Binder design review: an SCP2 sterol-binding domain

Target, an SCP2 sterol-binding domain-containing protein from unclassified Caldilineaceae: MKSTTVHPVVLRLQATFQRLQEETKAMQAFGASGLVVRVRLEGHDQEILVDGRLQEVFWDPRPGRADLELHLPADLLHRILMEEASFRKSFMNGDIRSQGNVFRAMPFADLLQAARSIYQDLDARAP

Starting design, a 70-residue minibinder: SFGEVLTEEEMEPLTLLRQSYENLRRGVFTREELREIRERAEKIDRELGHFPRIRIAARKVRALLREIEQ

Folding the sequences together gives this model.
Amino acid sequence: MKSTTVHPVVLRLQATFQRLQEETKAMQAFGASGLVVRVRLEGHDQEILVDGRLQEVFWDPRPGRADLELHLPADLLHRILMEEASFRKSFMNGDIRSQGNVFRAMPFADLLQAARSIYQDLDARAP
Amino acid sequence: SFGEVLTEEEMEPLTLLRQSYENLRRGVFTREELREIRERAEKIDRELGHFPRIRIAARKVRALLREIEQ
Repeated sequence: MKSTTVHPVVLRLQATFQRLQEETKAMQAFGASGLVVRVRLEGHDQEILVDGRLQEVFWDPRPGRADLELHLPADLLHRILMEEASFRKSFMNGDIRSQGNVFRAMPFADLLQAARSIYQDLDARAP
Repeated sequence: SFGEVLTEEEMEPLTLLRQSYENLRRGVFTREELREIRERAEKIDRELGHFPRIRIAARKVRALLREIEQ
């Protein structure tokens, strides 16, 4: 189910991950970790579930356990993908709040790193 | 912020330990997840425990893990 309030960053990410899966092996590499990450965008009903076990991304709220949940503003996620902010530094300074095993954040950071060039190539507007 | 000075070597491990402590307090974890967290906290303590803040933070994580596993 898609919300009528889908944030522009989420729409751009959908296109990004479609290309990432078609053109790279980054999701496959992420899948080797077996990690399931839920991303919650502050102030929005948007949840993104990046399921490494299935090597799929789900764009609507889904029940079930994630190994790591990340809470951050949509604008921060955009800036990270545009290389205007660092995922690692944002995590360290508390701009990204988490639940779960923080020691398992690195495979997700690597996935975001792989996504950045594709995200930057796409023509989309940030909120 | 002003007032606390950390070396670059301390910064990330200490932050991860502190975040791990808070997440352990707030969440429910499988036995495998708890084992992984314990192993990582022990490794950090062995390698960087000469930094007092890291030793304290690692001890807090390990103590909480023992409480949870009891």

The site comprised the target's helical residues R88, K89, F91 and M92, strand residues S98 and Q99, and loop residues R65, D67 and G100 to R104. The binder's first helix lay across the helical patch and reached the strand, while its connecting loop and second helix faced the target's loops. All structures here were computed, and every effect on binding is a prediction drawn from them, not a measurement.

The first design, N23L, was predicted to bind far more weakly than the start. In the binder's first helix, N23 had hydrogen-bonded to the target's S98 and G100 backbone and rested against Q99. Leucine cannot form those bonds, which may be why the model found no reliable placement for the binder.

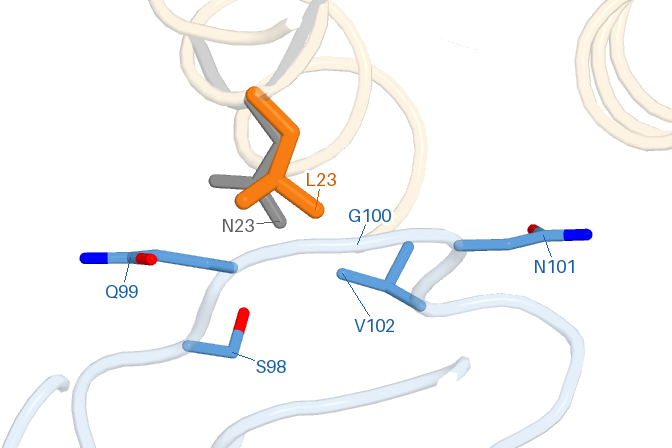
N23L laid onto the earlier pose near target S98, Q99 and G100, with the old side chain gray, the new one orange and target residues blue. Only one of the repeated predictions is pictured each time, with dashes for its possible hydrogen bonds; the text goes by what most predictions agree on, which may be fewer bonds.

V28Y/R40L was expected to hurt greatly. The binder's loop residue V28 had bonded through its backbone to target R65, and R40, in the second helix, had lain against target F103 and hydrogen-bonded to its backbone. The complex became too uncertain to interpret, and neither mutation could be singled out.

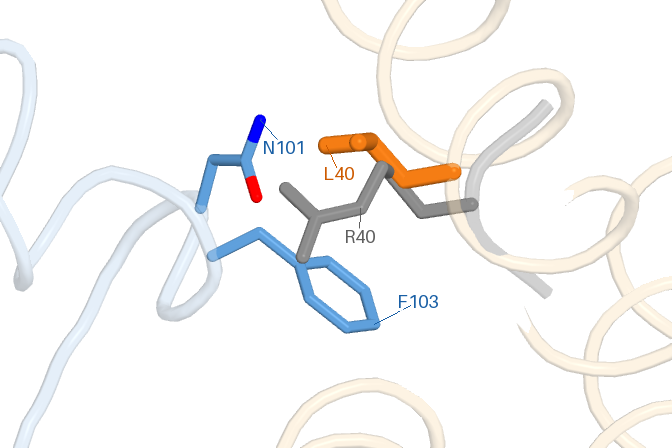
R40L beside target N101 and F103.

With N23K, the binder was much less likely to bind, by the model, and had no dependable pose. Lysine is polar, but longer than asparagine and unable to accept a hydrogen bond. Polarity alone seemed insufficient beside target S98 and G100.

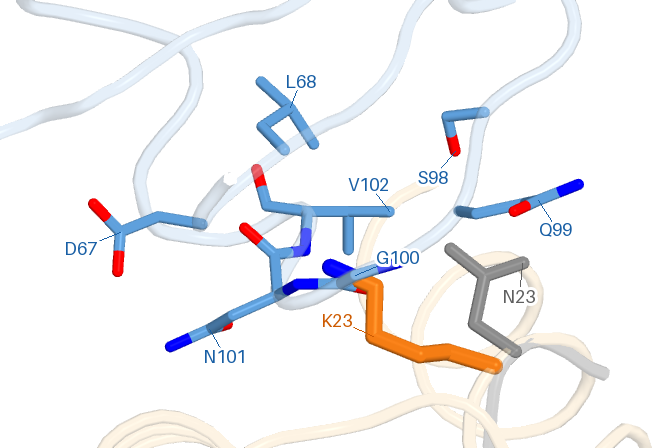
N23K laid onto the earlier pose near target S98, Q99 and G100.

L16W/R40L was predicted to impair binding severely. The binder's L16 had nestled among target M92, V102 and F103, where tryptophan may be too bulky. However, R40L had also appeared in the earlier pair, and without a trustworthy pose the two effects could not be separated.

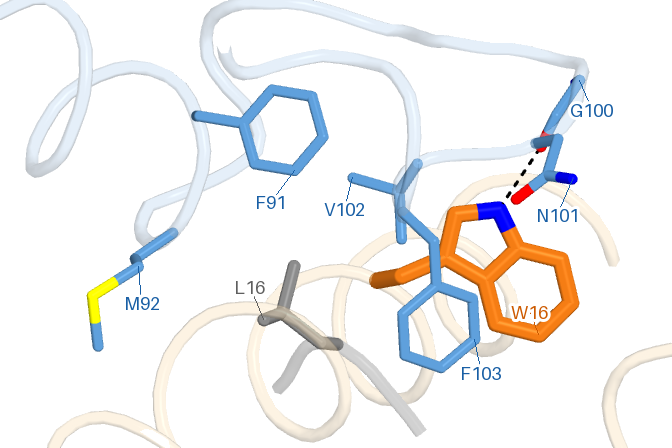
L16W among target F91, M92, V102 and F103.

V28T/R40K was predicted to bind more tightly and became the working design. Threonine, similar in shape to valine, kept the backbone bond to target R65. Lysine still lay against target F103 but lacked arginine's hydrogen bond, so that bond appeared dispensable. The contacts did not explain the gain or show which mutation supplied it.

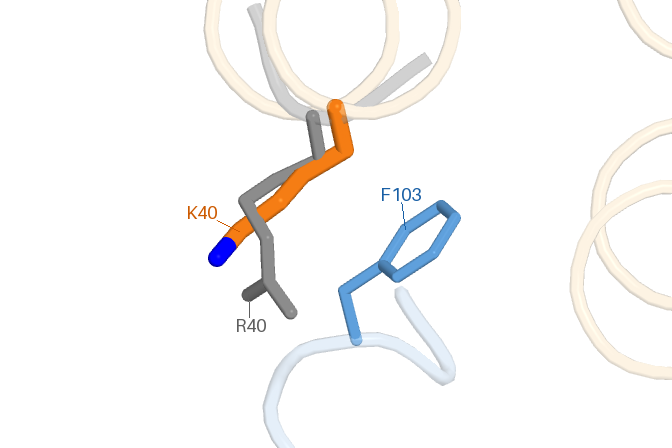
R40K beside target F103.

On that background, I37R was expected to hurt badly. The binder's I37, in the second helix, had sat against target N101, and with arginine the model could not settle on an arrangement. A long, charged side chain probably fitted poorly where a compact hydrophobic one had been.

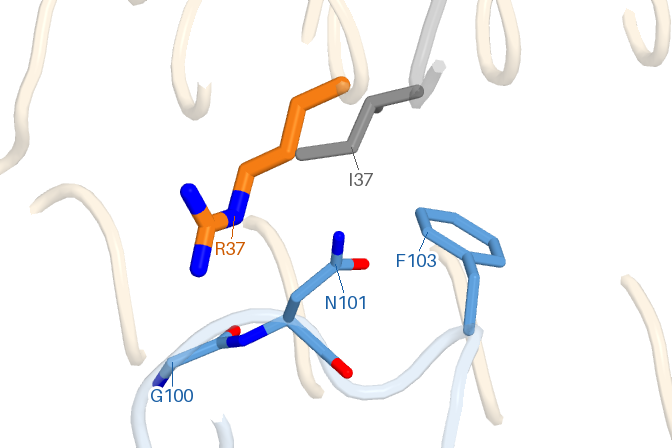
I37R near target G100, N101 and F103.

E12D/N23F made binding far less likely, by the model, and left the pose unresolved. In the first helix, E12 had formed a salt bridge with target R88 and touched M92; aspartate keeps the charge with less reach. Phenylalanine removed the hydrogen-bonding group at binder position 23. The earlier results there made N23F a plausible cause, though it was not isolated.

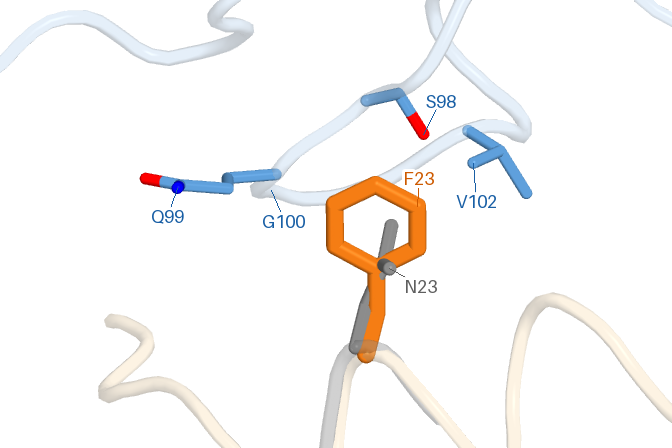
N23F laid onto the earlier pose near target S98, Q99 and G100.

E12S was predicted to bind more weakly. Serine only grazed target R88, giving up both the salt bridge and the contact with M92, and the binder's L16 also lost touch with M92. Either the missing charge or the smaller side chain could have been responsible.

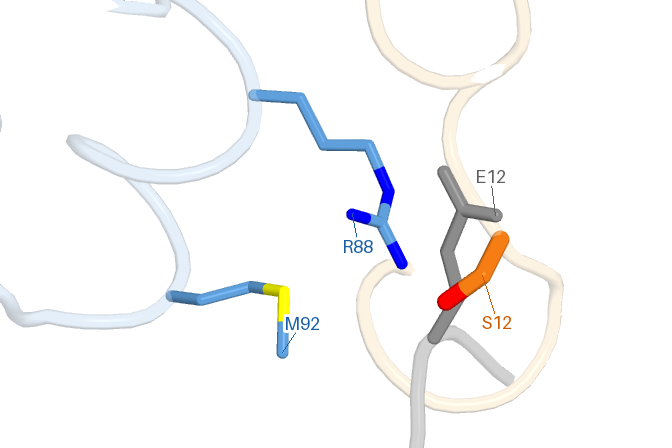
E12S beside target R88 and M92.

E33K was predicted to impair binding sharply, with no credible placement. In the binder's second helix, E33 had formed a salt bridge with target R65 while lying near the like-charged D67. Lysine might have suited D67, but repulsion from R65 and the nearby R104 probably outweighed that.

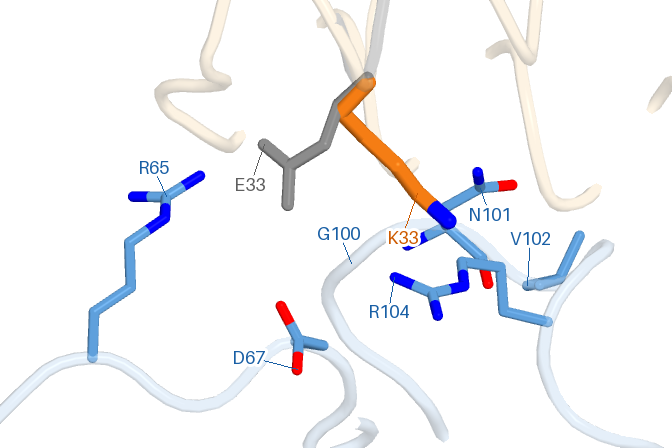
E33K laid onto the earlier pose near target R65, D67 and R104.

R26S left predicted binding about the same and was not kept. The first helix's R26 had hydrogen-bonded to the backbone of target S98, whereas serine made no lasting contact. That bond evidently contributed little.

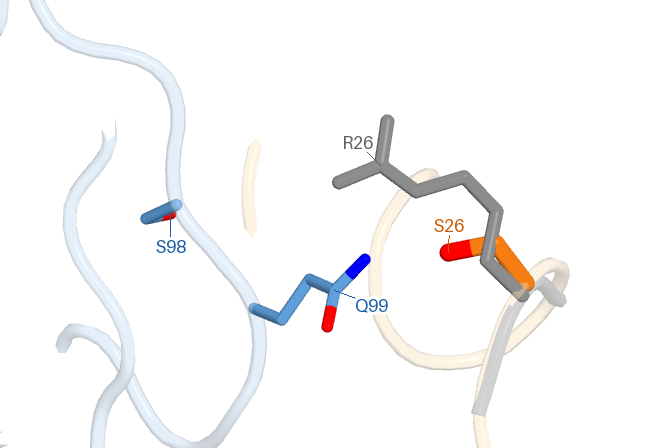
R26S near target S98 and Q99.

E12V was expected to make little difference, and the working design kept glutamate. Valine gave up the salt bridge but leaned against both target R88 and M92. Set beside serine, this suggested that covering this patch mattered more than carrying a negative charge.

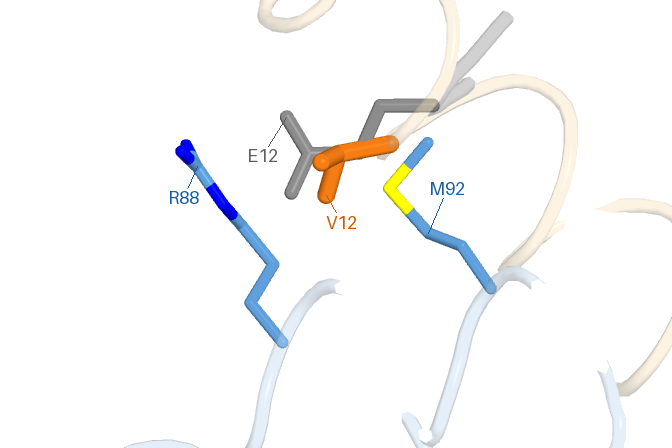
E12V beside target R88 and M92.

L16M/Q19R was about as likely to bind as the working design, by the model, and was not adopted. Methionine kept leucine's contacts with target M92, V102 and F103 and added F91. One turn along, arginine stayed against V102 but moved glutamine's hydrogen bond from the F91 backbone to that of M92. The binder's E12 also settled against R88. These changes may have been individually neutral or may have offset each other.

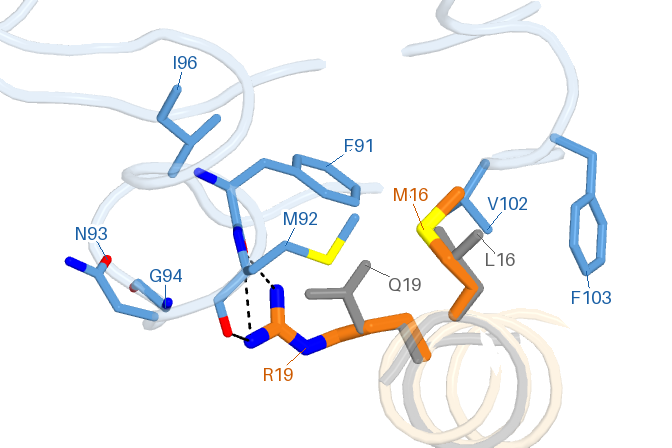
L16M/Q19R near target F91, M92, V102 and F103.

E33D was predicted to improve binding and joined the working design. The shorter acid lost the salt bridge to target R65 and remained near D67, but now pressed against N101 and hydrogen-bonded to it. Elsewhere, the binder's I37 gained contact with F103, while T28 lost its backbone bond to R65. A closer fit to the N101 loop seemed to outweigh the losses.

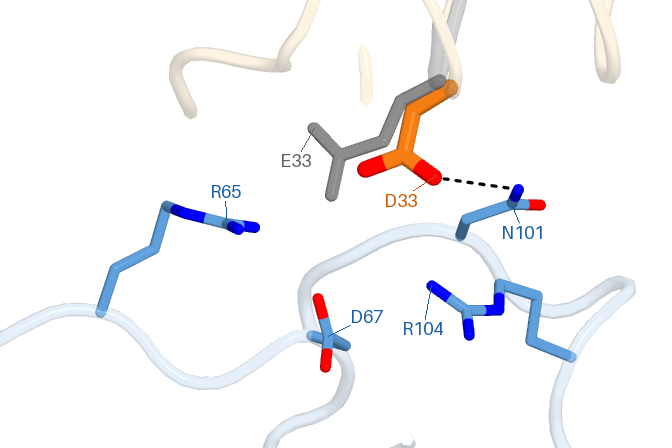
E33D among target R65, D67, N101 and R104.

For D33R, the model predicted far weaker binding and could not place the binder with confidence. Arginine replaced the small acid that had bonded to target N101 with a long positive side chain near R65 and R104. As with lysine, charge repulsion was a likely reason.

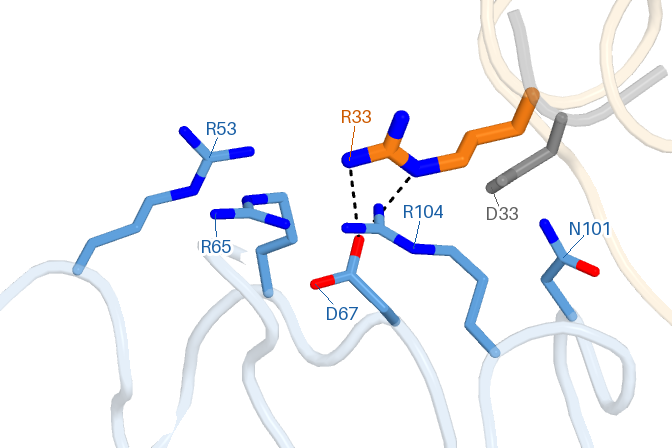
D33R near target R65, D67, N101 and R104.

Q19M was expected to help and was carried forward. Glutamine had hydrogen-bonded to the backbone of target F91; methionine instead lay against F91 and V102, and the binder's T28 regained its bond to R65. Hydrophobic contact apparently served this spot better than the backbone bonds offered by glutamine or arginine.

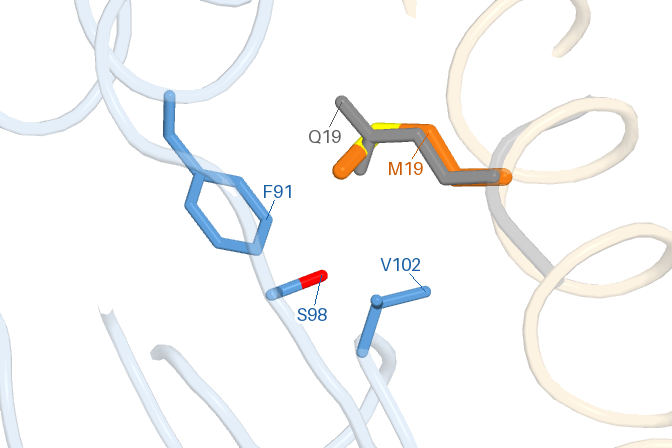
Q19M near target F91, S98 and V102.

D33Q was predicted to bind much more weakly. In the updated working design, D33 both bonded to target N101 and formed a salt bridge with R104, whereas glutamine only brushed D67 and N101. The binder's F29 lost contact with N101, and I37 with F103. A new salt bridge from binder E36 to R104 and a contact from S20 to F103 did not compensate. Position 33 therefore seemed to need a negative charge, even with D67 close by.

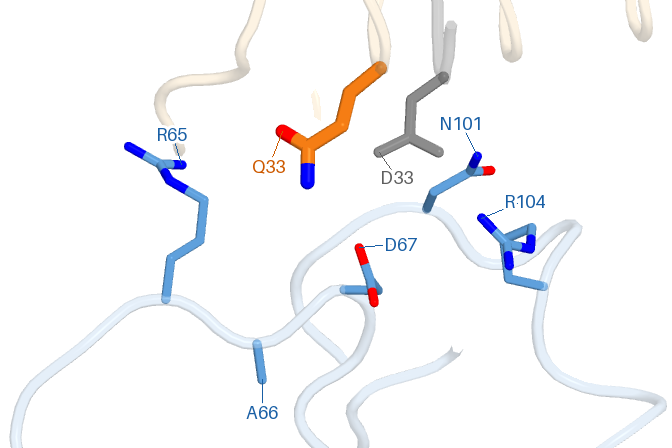
D33Q among target R65, D67, N101 and R104.

N23K/I44F was expected to hurt heavily and gave no convincing pose. Lysine again removed the asparagine that bonded to target S98 and G100, while phenylalanine enlarged a second-helix residue that had touched F103. Since N23K alone had been very damaging earlier, this revealed little about I44F.

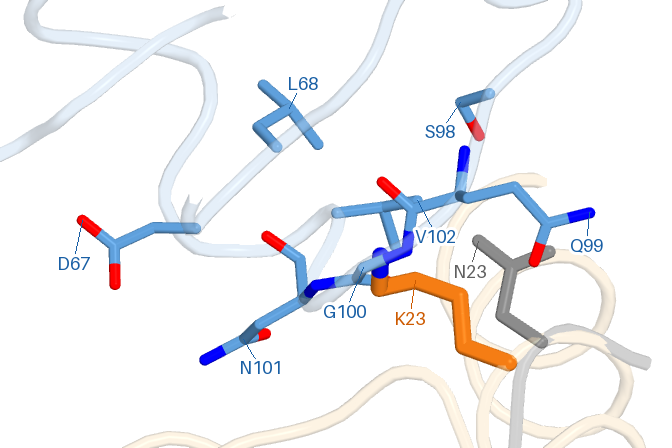
N23K laid onto the earlier pose near target S98, Q99 and G100.

R26L/T28E was less likely to bind, by the model. The binder's R26 had by then only skimmed target Q99, and leucine made no persistent contact. Glutamate at position 28 retained the backbone bond to R65 without adding a salt bridge. The contacts did not account for the decline, and neither mutation was tested alone.

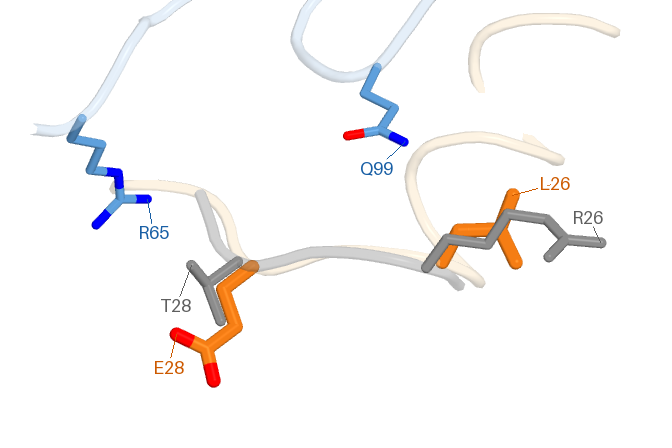
R26L/T28E near target R65 and Q99.

The best design overall was Q19M/V28T/E33D/R40K. It was predicted to bind far more tightly than the start, and its interface was modeled with confidence.

Final sequence: SFGEVLTEEEMEPLTLLRMSYENLRRGTFTREDLREIREKAEKIDRELGHFPRIRIAARKVRALLREIEQ

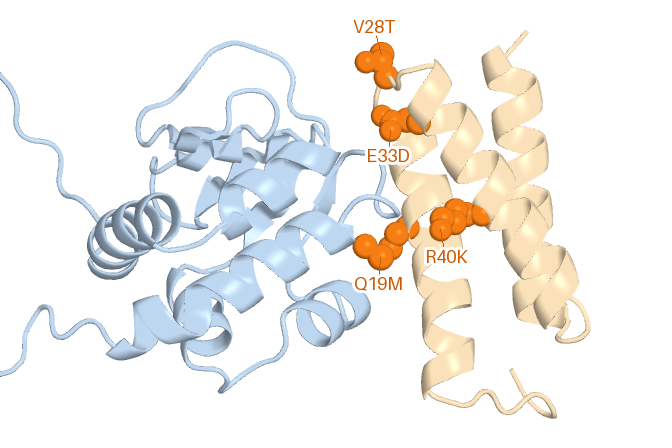
The whole final complex, with the target pale blue, the binder pale orange and side chains that differ from the start shown as orange spheres.

For this target, the predictions favored hydrophobic cover over F91, M92, V102 and F103, supplied by the binder's L16 and M19 with support from T15, I37, K40 and I44. Methionine at 19 had the clearest evidence, having been introduced alone. Binder position 12 needed enough side chain to reach target R88 and M92, with glutamate and valine both serving. Position 26 tolerated serine, and the loop at 28 met R65 through its backbone. T28 and K40 were favored only as a pair.

The predictions were most demanding at two polar positions: asparagine at binder 23, bonding to target S98 and G100, and an acid at binder 33, preferably aspartate, beside N101 and R104. They argued against replacing N23, putting a positive residue or glutamine at 33, introducing arginine at 37, or shrinking 12 to serine. Leucine at 40, tryptophan at 16 and tyrosine at 28 warranted caution, although they appeared only in pairs that were predicted to bind poorly.